# Editing a nanobody against a Methanimicrococcus blatticola ADP-ribosyltransferase exoenzyme

Target sequence: MIDSAIEKSHVNVEQNIYRAVQDDDWLLEKYVGGIFCEKAFGSYSLKIENAMSYINPENPIIFRRLLNKNTKALYLDKSEYEILLPRNIENEIITIETVKILDYKTKMYTIEDKRVKK

Starting nanobody (both chains numbered sequentially): QVQLQESGGGLVQPGGSLRLSCAASGTDLSLYLVGWYRQAPGKERELVASIESNGLPIYAESVEGRFTISRDNVKNTLYLQMNSLKPEDTAMYYCRDLYHNSWGQGTQVTVSS

Structure prediction before any mutation:
């Protein structure tokens, strides 16, 4: 059901979406060009401040995902700007940066689906 | 084709200010991630500031409180107001469209007494 709903939906413009993660110890290749797979459905937000509400304040980490238009995705919540991505996305790490977001010193990984490269 | 043209660099004394501009075409600053990067001699390019697609600015820790990023969506132009400049801010400053992996030619900022 969720897989079929995602296949029938897509983003209309290129945009970035955000997700807090609790730690990055599970990433085997923590460098630019590193590859990892998100096997489960990914719940992302269109607004970085919404994602920041879910950070671990002791270790703030954000995935910033670059979406190309026509990416399969399901918009879940208009008021929260939530997007659900399909399973089994293979990602490439594009940048790793330490930035200040809403008073948190935050590690930000910019990632992109390897199969949707331009 | 994305084209990015930086301007506004120059020589300035410590404590001074400069305002950089990046005129963009072939991209839409209201939709795409475009930000300011810099490269000091012998160093890698680093993020200075970006405006996320929802309008929230983010900054490198080294410039937070001193630099302000802004954009004019009508002119499709990105700005960087740089205040309280220090010698360590000396670098070539670039704007970059991350989605299209496009860079401008850069504008030199030199902070020297």
């Amino acid at each position: 059901m969720i897989d079929s709903a995602i296949e029938k939906s897509h983003v209309n413009v290129e945009q970035n979406i955000y997700r807090a993660v609790q730690d990055d110890d599970w990433l085997l290749e923590k460098y630019v060009g590193g590859i990892f797979c998100e096997k489960a459905f990914g719940s992302y937000s269109l607004k970085i401040e919404n994602a920041m509400s879910y950070i671990n304040p002791e270790n703030p980490i954000i995935f910033r995902r670059l979406l190309n238009k026509n990416t399969k995705a399901l918009y879940l919540d208009k008021s929260e700007y939530e997007i659900l991505l399909p399973r089994n996305i293979e990602n490439e790490i594009i940048t790793i940066e330490t930035v200040k977001i809403l008073d948190y010193k935050t590690k930000m990984y910019t990632i992109e689906d390897k199969r949707v490269k331009k | 084709q994305v084209q990015l043209q930086e301007s506004g660099g120059g020589l300035v004394q410590p404590g001074g200010s400069l305002r950089l501009s990046c005129a963009a075409s072939g991209t839409d600053l209201s939709l795409y991630l475009v930000g300011w990067y810099r490269q000091a001699p012998g160093k890698e390019r680093e993020l200075v500031a970006s405006i996320e697609s929802n309008g929230l600015p983010i900054y490198a820790e080294s410039v937070e409180g001193r630099f302000t990023i802004s954009r004019d969506n009508v002119k499709n132009t990105l700005y960087l107001q740089m205040n309280s400049l220090k010698p360590e801010d000396t670098a070539m400053y670039y704007c970059r469209d991350l989605y299209h992996n496009s860079w401008g030619q850069g504008t030199q900022v030199t902070v020297s007494s």

All structures and binding effects here were computed rather than measured.

## S53→R/L56→V

When S53→R and L56→V were made in CDR2, the binder was predicted to bind the target better. S53 had grazed the target's N16, Y18 and L46, while arginine brushed V13, E14 and Q15. V56 kept leucine's contact with the target's I48 and added L102, and the binder's I58 picked up I101. A closer hydrophobic fit may have helped, though neither edit was tried alone. This variant became the incumbent.

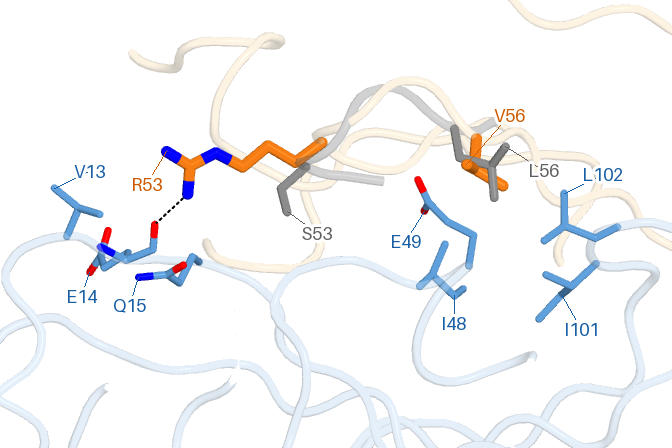
S53→R/L56→V, with old side chains in gray, new ones in orange and target residues, including E14, I48 and L102, in blue. In every panel, a dashed line is a polar contact in that particular model; the text follows the consensus of the predictions, so the two can differ.

## L98→Y

Edited by L98→Y in CDR3, the binder was expected to bind far less strongly. Leucine had rested against the target's L66, but tyrosine lay against R64. Next door, the binder's Y99 lost its packing and hydrogen bond with the target's Q15. The ring was probably too bulky for this spot, and leucine stayed.

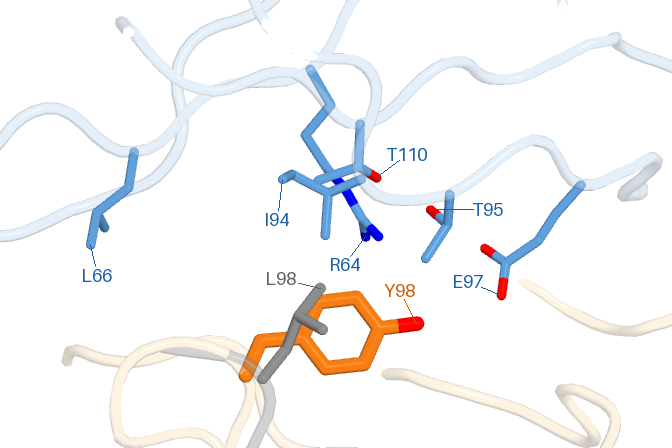
L98→Y among the target's R64, L66, I94 and T110.

## Y59→L

Per the model, Y59→L in CDR2 probably left affinity about where it was. Both residues made the same backbone-to-backbone hydrogen bond with the target's K100. Such a bond needs no particular side chain, which would explain why the ring was dispensable. The incumbent was kept.

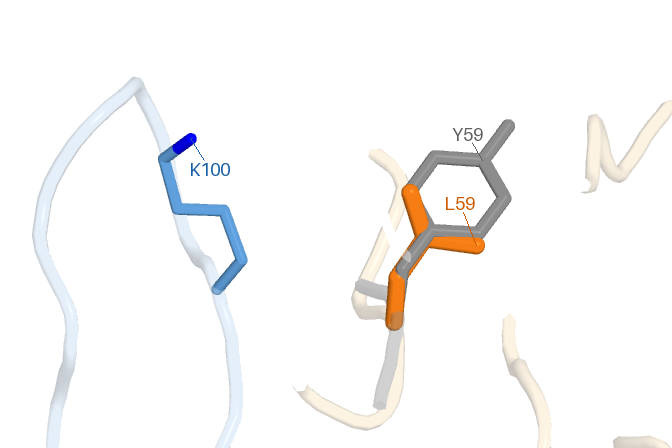
Y59→L beside the target's K100.

## N54→Y/I58→Y

Predicted binding by the N54→Y/I58→Y variant trailed the incumbent's by a wide margin. In CDR2, N54 had hydrogen-bonded to the target's E49, and I58 had nestled against V99, I101 and M108. With tyrosines there, the model could not place the binder reliably. Losing a polar partner or crowding a greasy patch could each have been responsible. Both edits were dropped.

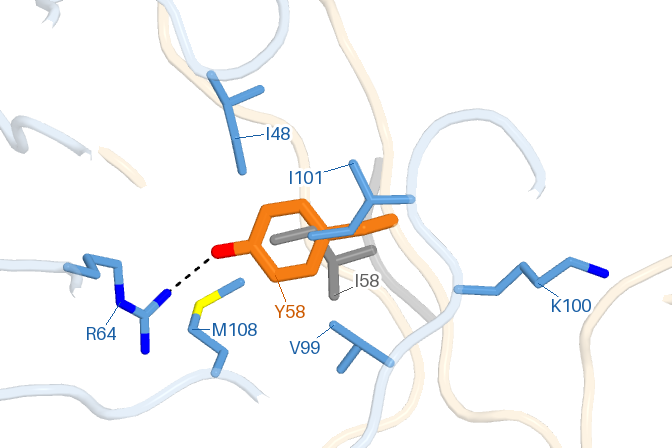
I58→Y near the target's V99, I101 and M108.

## L98→V

Given L98→V, the binder was predicted to bind better. Valine gave up the contact with the target's L66 and only skimmed I94, T95 and T110. Over in CDR1, however, L31 settled against the target's E14 and Q15, and its backbone hydrogen-bonded to N16. The binder's Y32 and Y99 stopped packing against E14, as did its E61 against K105.

Taken with the tyrosine result, this suggested that a smaller residue at 98 let the neighboring loops seat more comfortably. V98 joined the incumbent.

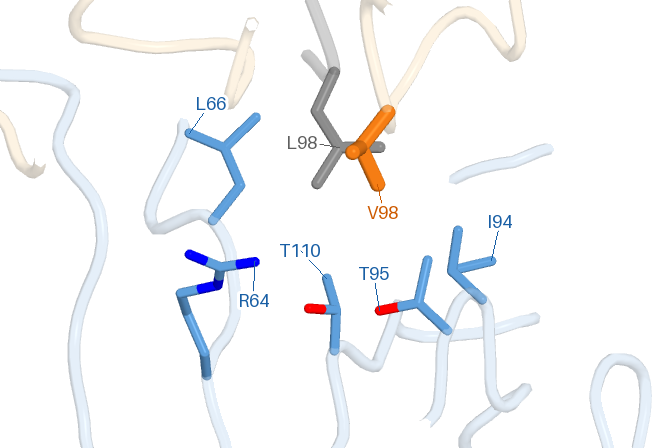
L98→V with the target's L66, I94, T95 and T110.

## R53→S/P57→T

Making R53→S and P57→T in CDR2 sent predicted binding sharply down. R53 had by now been hydrogen-bonding to the backbone of the target's E14, while P57 lay at the fringe of K100. The variant found no dependable docking position. Since the starting design had docked with serine at 53, the loss of proline's rigidity was a plausible contributor, but the two effects could not be separated. Neither edit was kept.

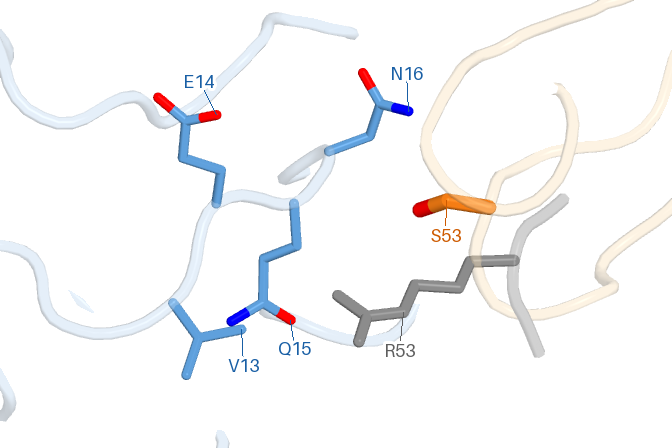
R53→S, with the variant laid onto the earlier pose, near the target's V13, E14, Q15 and N16.

## R53→H/Y99→F

With R53→H and Y99→F in place, the binder was predicted to bind much worse. H53 leaned on the target's Q15 instead of bonding to the E14 backbone. In CDR3, F99 kept tyrosine's packing against the target's L66 and T110 and added R65, but lacked its hydrogen bonds to N16 and the L66 backbone. The binder's L31 also lost its hold on N16 and L66. Extra packing apparently could not replace the polar links, and the incumbent stood.

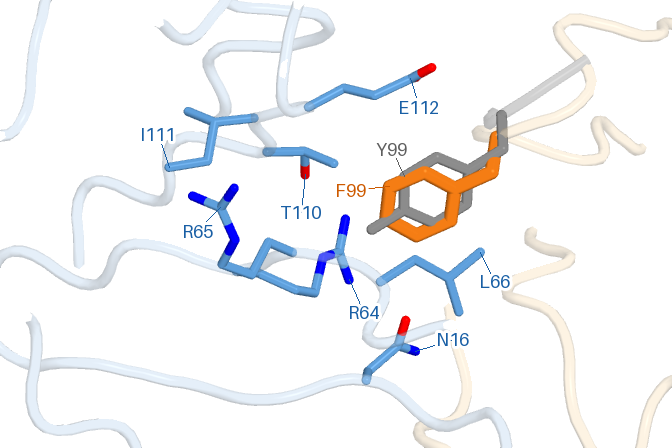
Y99→F among the target's N16, R65, L66 and T110.

## L31→M/Y59→N

Once edited by L31→M and Y59→N, the binder was expected to bind less strongly. L31 had touched the target's E14, Q15 and L66 and bonded to N16 through its backbone, whereas methionine reached only E14. N59 preserved the backbone bond to the target's K100, although the binder's E64 lost its salt bridge to that lysine. New contacts from the binder's R53 and E61 did not make up the difference. Methionine looked the likelier culprit, given the earlier tolerance at 59, but both edits were set aside.

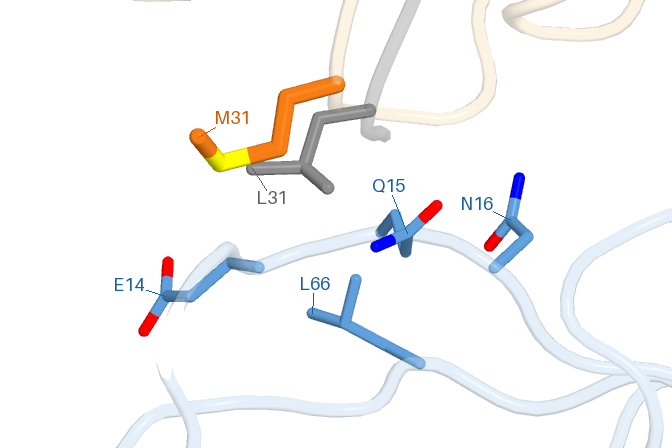
L31→M beside the target's E14, Q15, N16 and L66.

## Y32→F/Y99→H

According to the model, Y32→F/Y99→H probably lowered affinity a great deal. In CDR1, F32 lay against the target's L66 just as tyrosine had. H99 also touched L66, but gave up T110 and both of tyrosine's hydrogen bonds, perhaps for lack of reach. The binder's L31 came away from the target's E14, Q15 and N16, even as R53 gained a bond to Q15. Both tyrosines stayed.

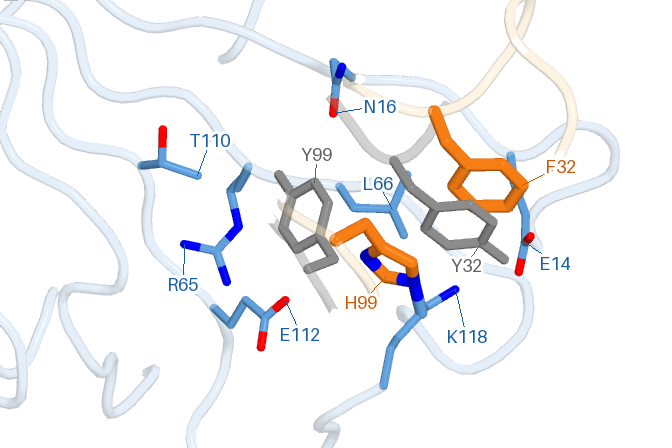
Y32→F/Y99→H near the target's E14, N16, L66 and T110.

## S30→D/L33→F

Computed binding by the S30→D/L33→F variant surpassed the incumbent's. Of these CDR1 residues, D30 only grazed the target's N16, as serine had. F33 kept leucine's contacts with N16 and R64 and extended to R65 and T110. The binder's Y99 left T110 and traded its earlier hydrogen bonds for one to the target's N68.

A flat ring can cover strand surface and the long stems of arginines, so phenylalanine was the more obvious source of the gain, though aspartate may have contributed. Both edits were carried forward.

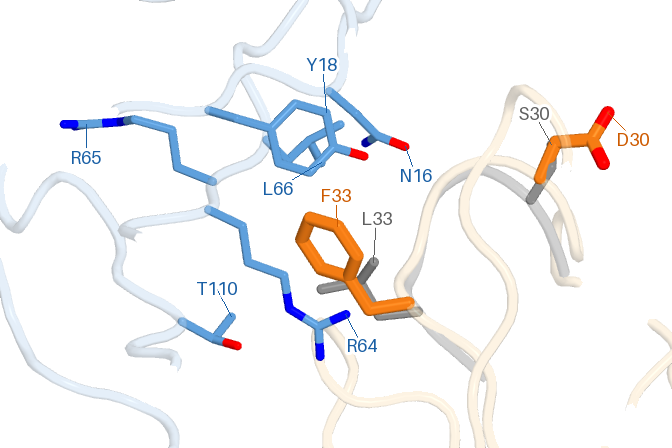
S30→D/L33→F with the target's N16, R64, R65 and T110.

## F33→V

Given F33→V alone, the binder was expected to bind far worse. Valine retained only the target's R64, leaving N16, R65 and T110. The binder's Y99 went back from N68 to its former partners, but that did not compensate. Valine was presumably too short to span this surface, and F33 stayed.

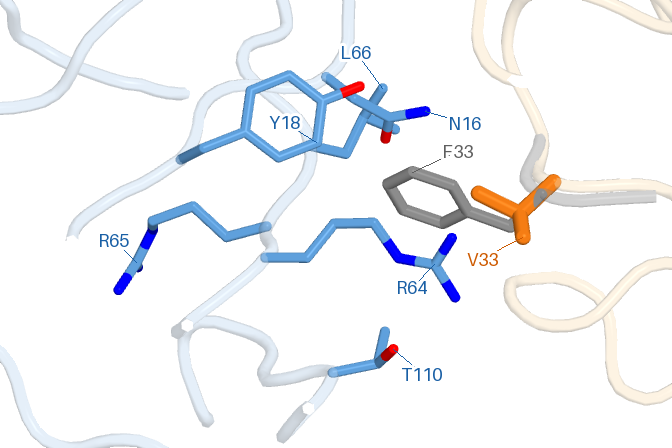
F33→V facing the target's N16, R64, R65 and T110.

## F33→W/Y59→S

When F33→W and Y59→S were made, predicted binding stayed put. Tryptophan covered everything phenylalanine had and also reached the target's L66, while S59 maintained the backbone bond to K100. There seemed to be room for a larger ring at 33, but the pair offered no advantage and was not adopted.

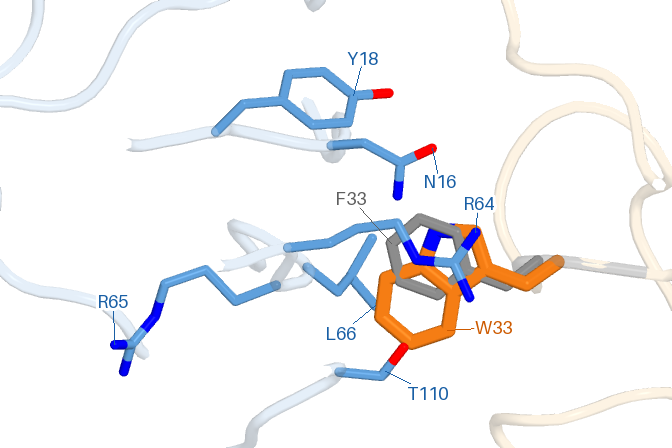
F33→W against the target's N16, R64, R65, L66 and T110.

## F33→E/Y99→R

With F33→E and Y99→R, the binder was predicted to bind much worse. Glutamate replaced the ring's packing with hydrogen bonds to the target's N16 and Y18 and a salt bridge to R64. R99 left the target's L66 and N68 for E14. The whole binder shifted, picking up contacts at the target's Q15, I48 and T98 while its own L31 lost E14, N16 and L66. Complementary charges appeared to be a poor trade for the original fit, and the incumbent remained.

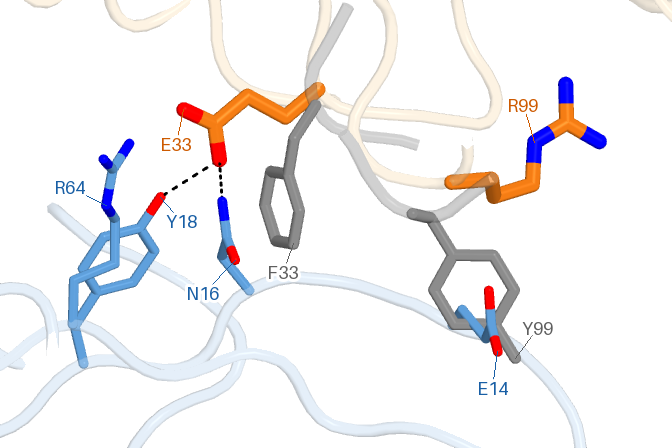
F33→E/Y99→R, with the old binder laid onto the new pose, near the target's E14, N16, Y18 and R64.

## F33→D

Edited by F33→D, the binder was expected to bind far less strongly. Aspartate hydrogen-bonded to the target's N16 and Y18 but supplied none of the ring's packing. The binder's R53 and I58 gained contacts with Q15 and I48, while L31 again lost its grip. Here an acid at 33 was enough by itself to do the damage, probably because it shed nonpolar contact and is costly to strip of water. F33 was retained.

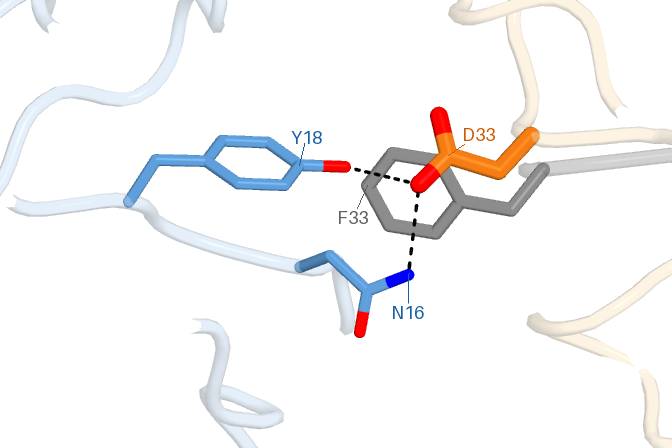
F33→D, with the old binder laid onto the new pose, beside the target's N16 and Y18.

## L31→W/R53→Y

In the model, L31→W/R53→Y probably cut affinity steeply. L31 and R53 had both engaged the stretch around the target's E14, and with large rings in their places no convincing complex emerged. Crowding was one possible cause, but there were no trustworthy new contacts to confirm it. Both edits were discarded.

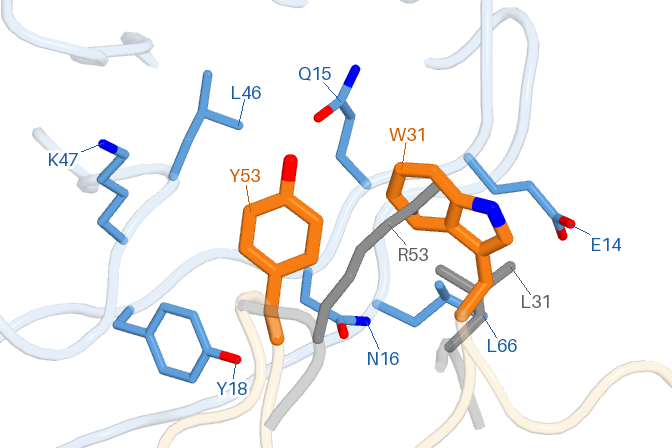
L31→W/R53→Y, with the variant laid onto the earlier pose, near the target's E14, Q15, N16 and L66.

## L31→M/F33→Y

Modelled binding by the L31→M/F33→Y variant fell far behind the incumbent's. M31 made no lasting contact, Y33 kept only the target's N16, and the binder's Y99 lost its bond to N68. As tryptophan had been accommodated at 33, size alone was an unlikely explanation. Tyrosine's hydroxyl may have been unwelcome, or methionine, already part of a weaker variant, may have loosened CDR1. The incumbent was unchanged.

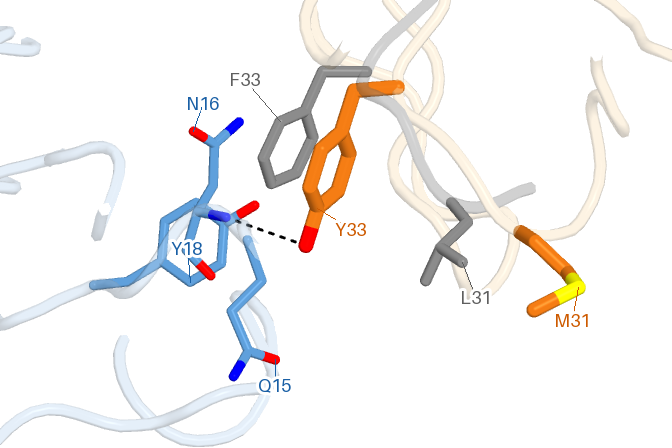
L31→M/F33→Y, with the old binder laid onto the new pose, near the target's Q15, N16 and Y18.

## D30→H/P57→N

Given D30→H and P57→N, the binder was predicted to bind worse. The backbone of H30 took over the bond to the target's N16 from L31, and N57 lost proline's faint contact with K100. Elsewhere in CDR2, I58 replaced E52 against the target's I48, and N54 lost its bond to E49. Removing proline may have relaxed that loop, though histidine could share the blame. Neither edit was kept.

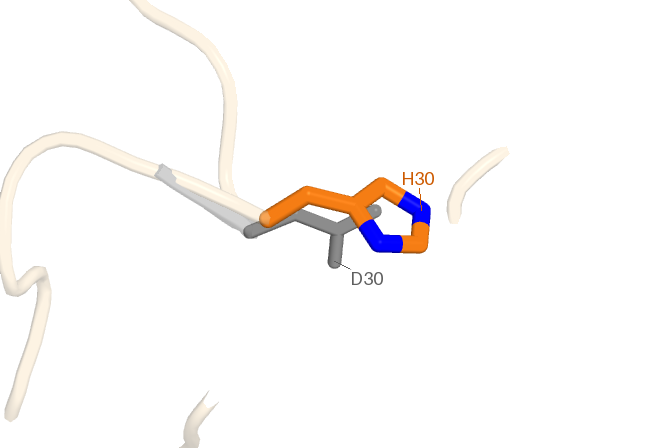
D30→H, with no target residue close enough to be drawn.

## V56→R

Making V56→R drove predicted binding a long way down. Valine had sat against the target's I48 and L102, and with arginine there the model could not settle on a bound arrangement. A long, charged side chain probably suited this nonpolar spot poorly, despite the target's nearby E49. Valine stayed.

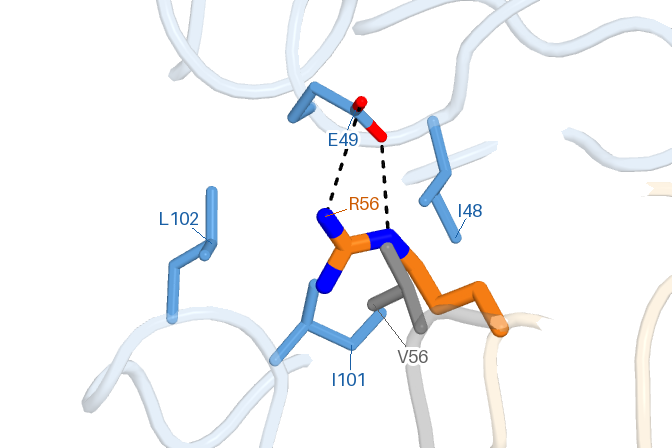
V56→R among the target's I48, E49, I101 and L102.

## What this target wants from a binder

The best design carried S30→D, L33→F, S53→R, L56→V and L98→V. It was predicted to bind far better than the starting nanobody, with a confidently modelled interface.

Final sequence: QVQLQESGGGLVQPGGSLRLSCAASGTDLDLYFVGWYRQAPGKERELVASIERNGVPIYAESVEGRFTISRDNVKNTLYLQMNSLKPEDTAMYYCRDVYHNSWGQGTQVTVSS

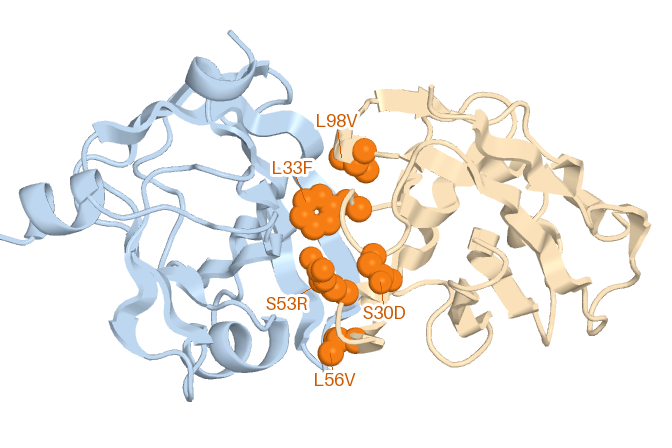
The final complex, with the target in pale blue, the binder in pale orange and side chains that differ from the start as orange spheres.

The predictions favored a large nonpolar ring at binder position 33, spread across the target's N16, R64, R65 and T110. Phenylalanine served well, and tryptophan looked comparable. Around the target's L66, they favored L31, Y32 and Y99, with a compact valine at 98. L31's backbone bond to the target's N16 was a useful sign of fit, since every variant that lost it was predicted to bind worse.

In CDR2, the preferred design set the aliphatic V56 against the target's I48 and L102, and I58 against V99, I101 and M108. Polar links came from the binder's E52, R53 and N54, which met the target's R64, E14 backbone and E49, respectively. Position 59 bonded through its backbone and seemed to accept varied side chains. The framework contributed too, with Y37 and L47 on the target's E97 and with E61 and E64 pairing with K105 and K100, although those binder residues were never varied.

The clearest things to avoid, each predicted from a single edit, were valine or aspartate at 33, arginine at 56 and tyrosine at 98. Replacing L31, R53, P57 or Y99 also looked unfavorable, but only ever in combination with another edit.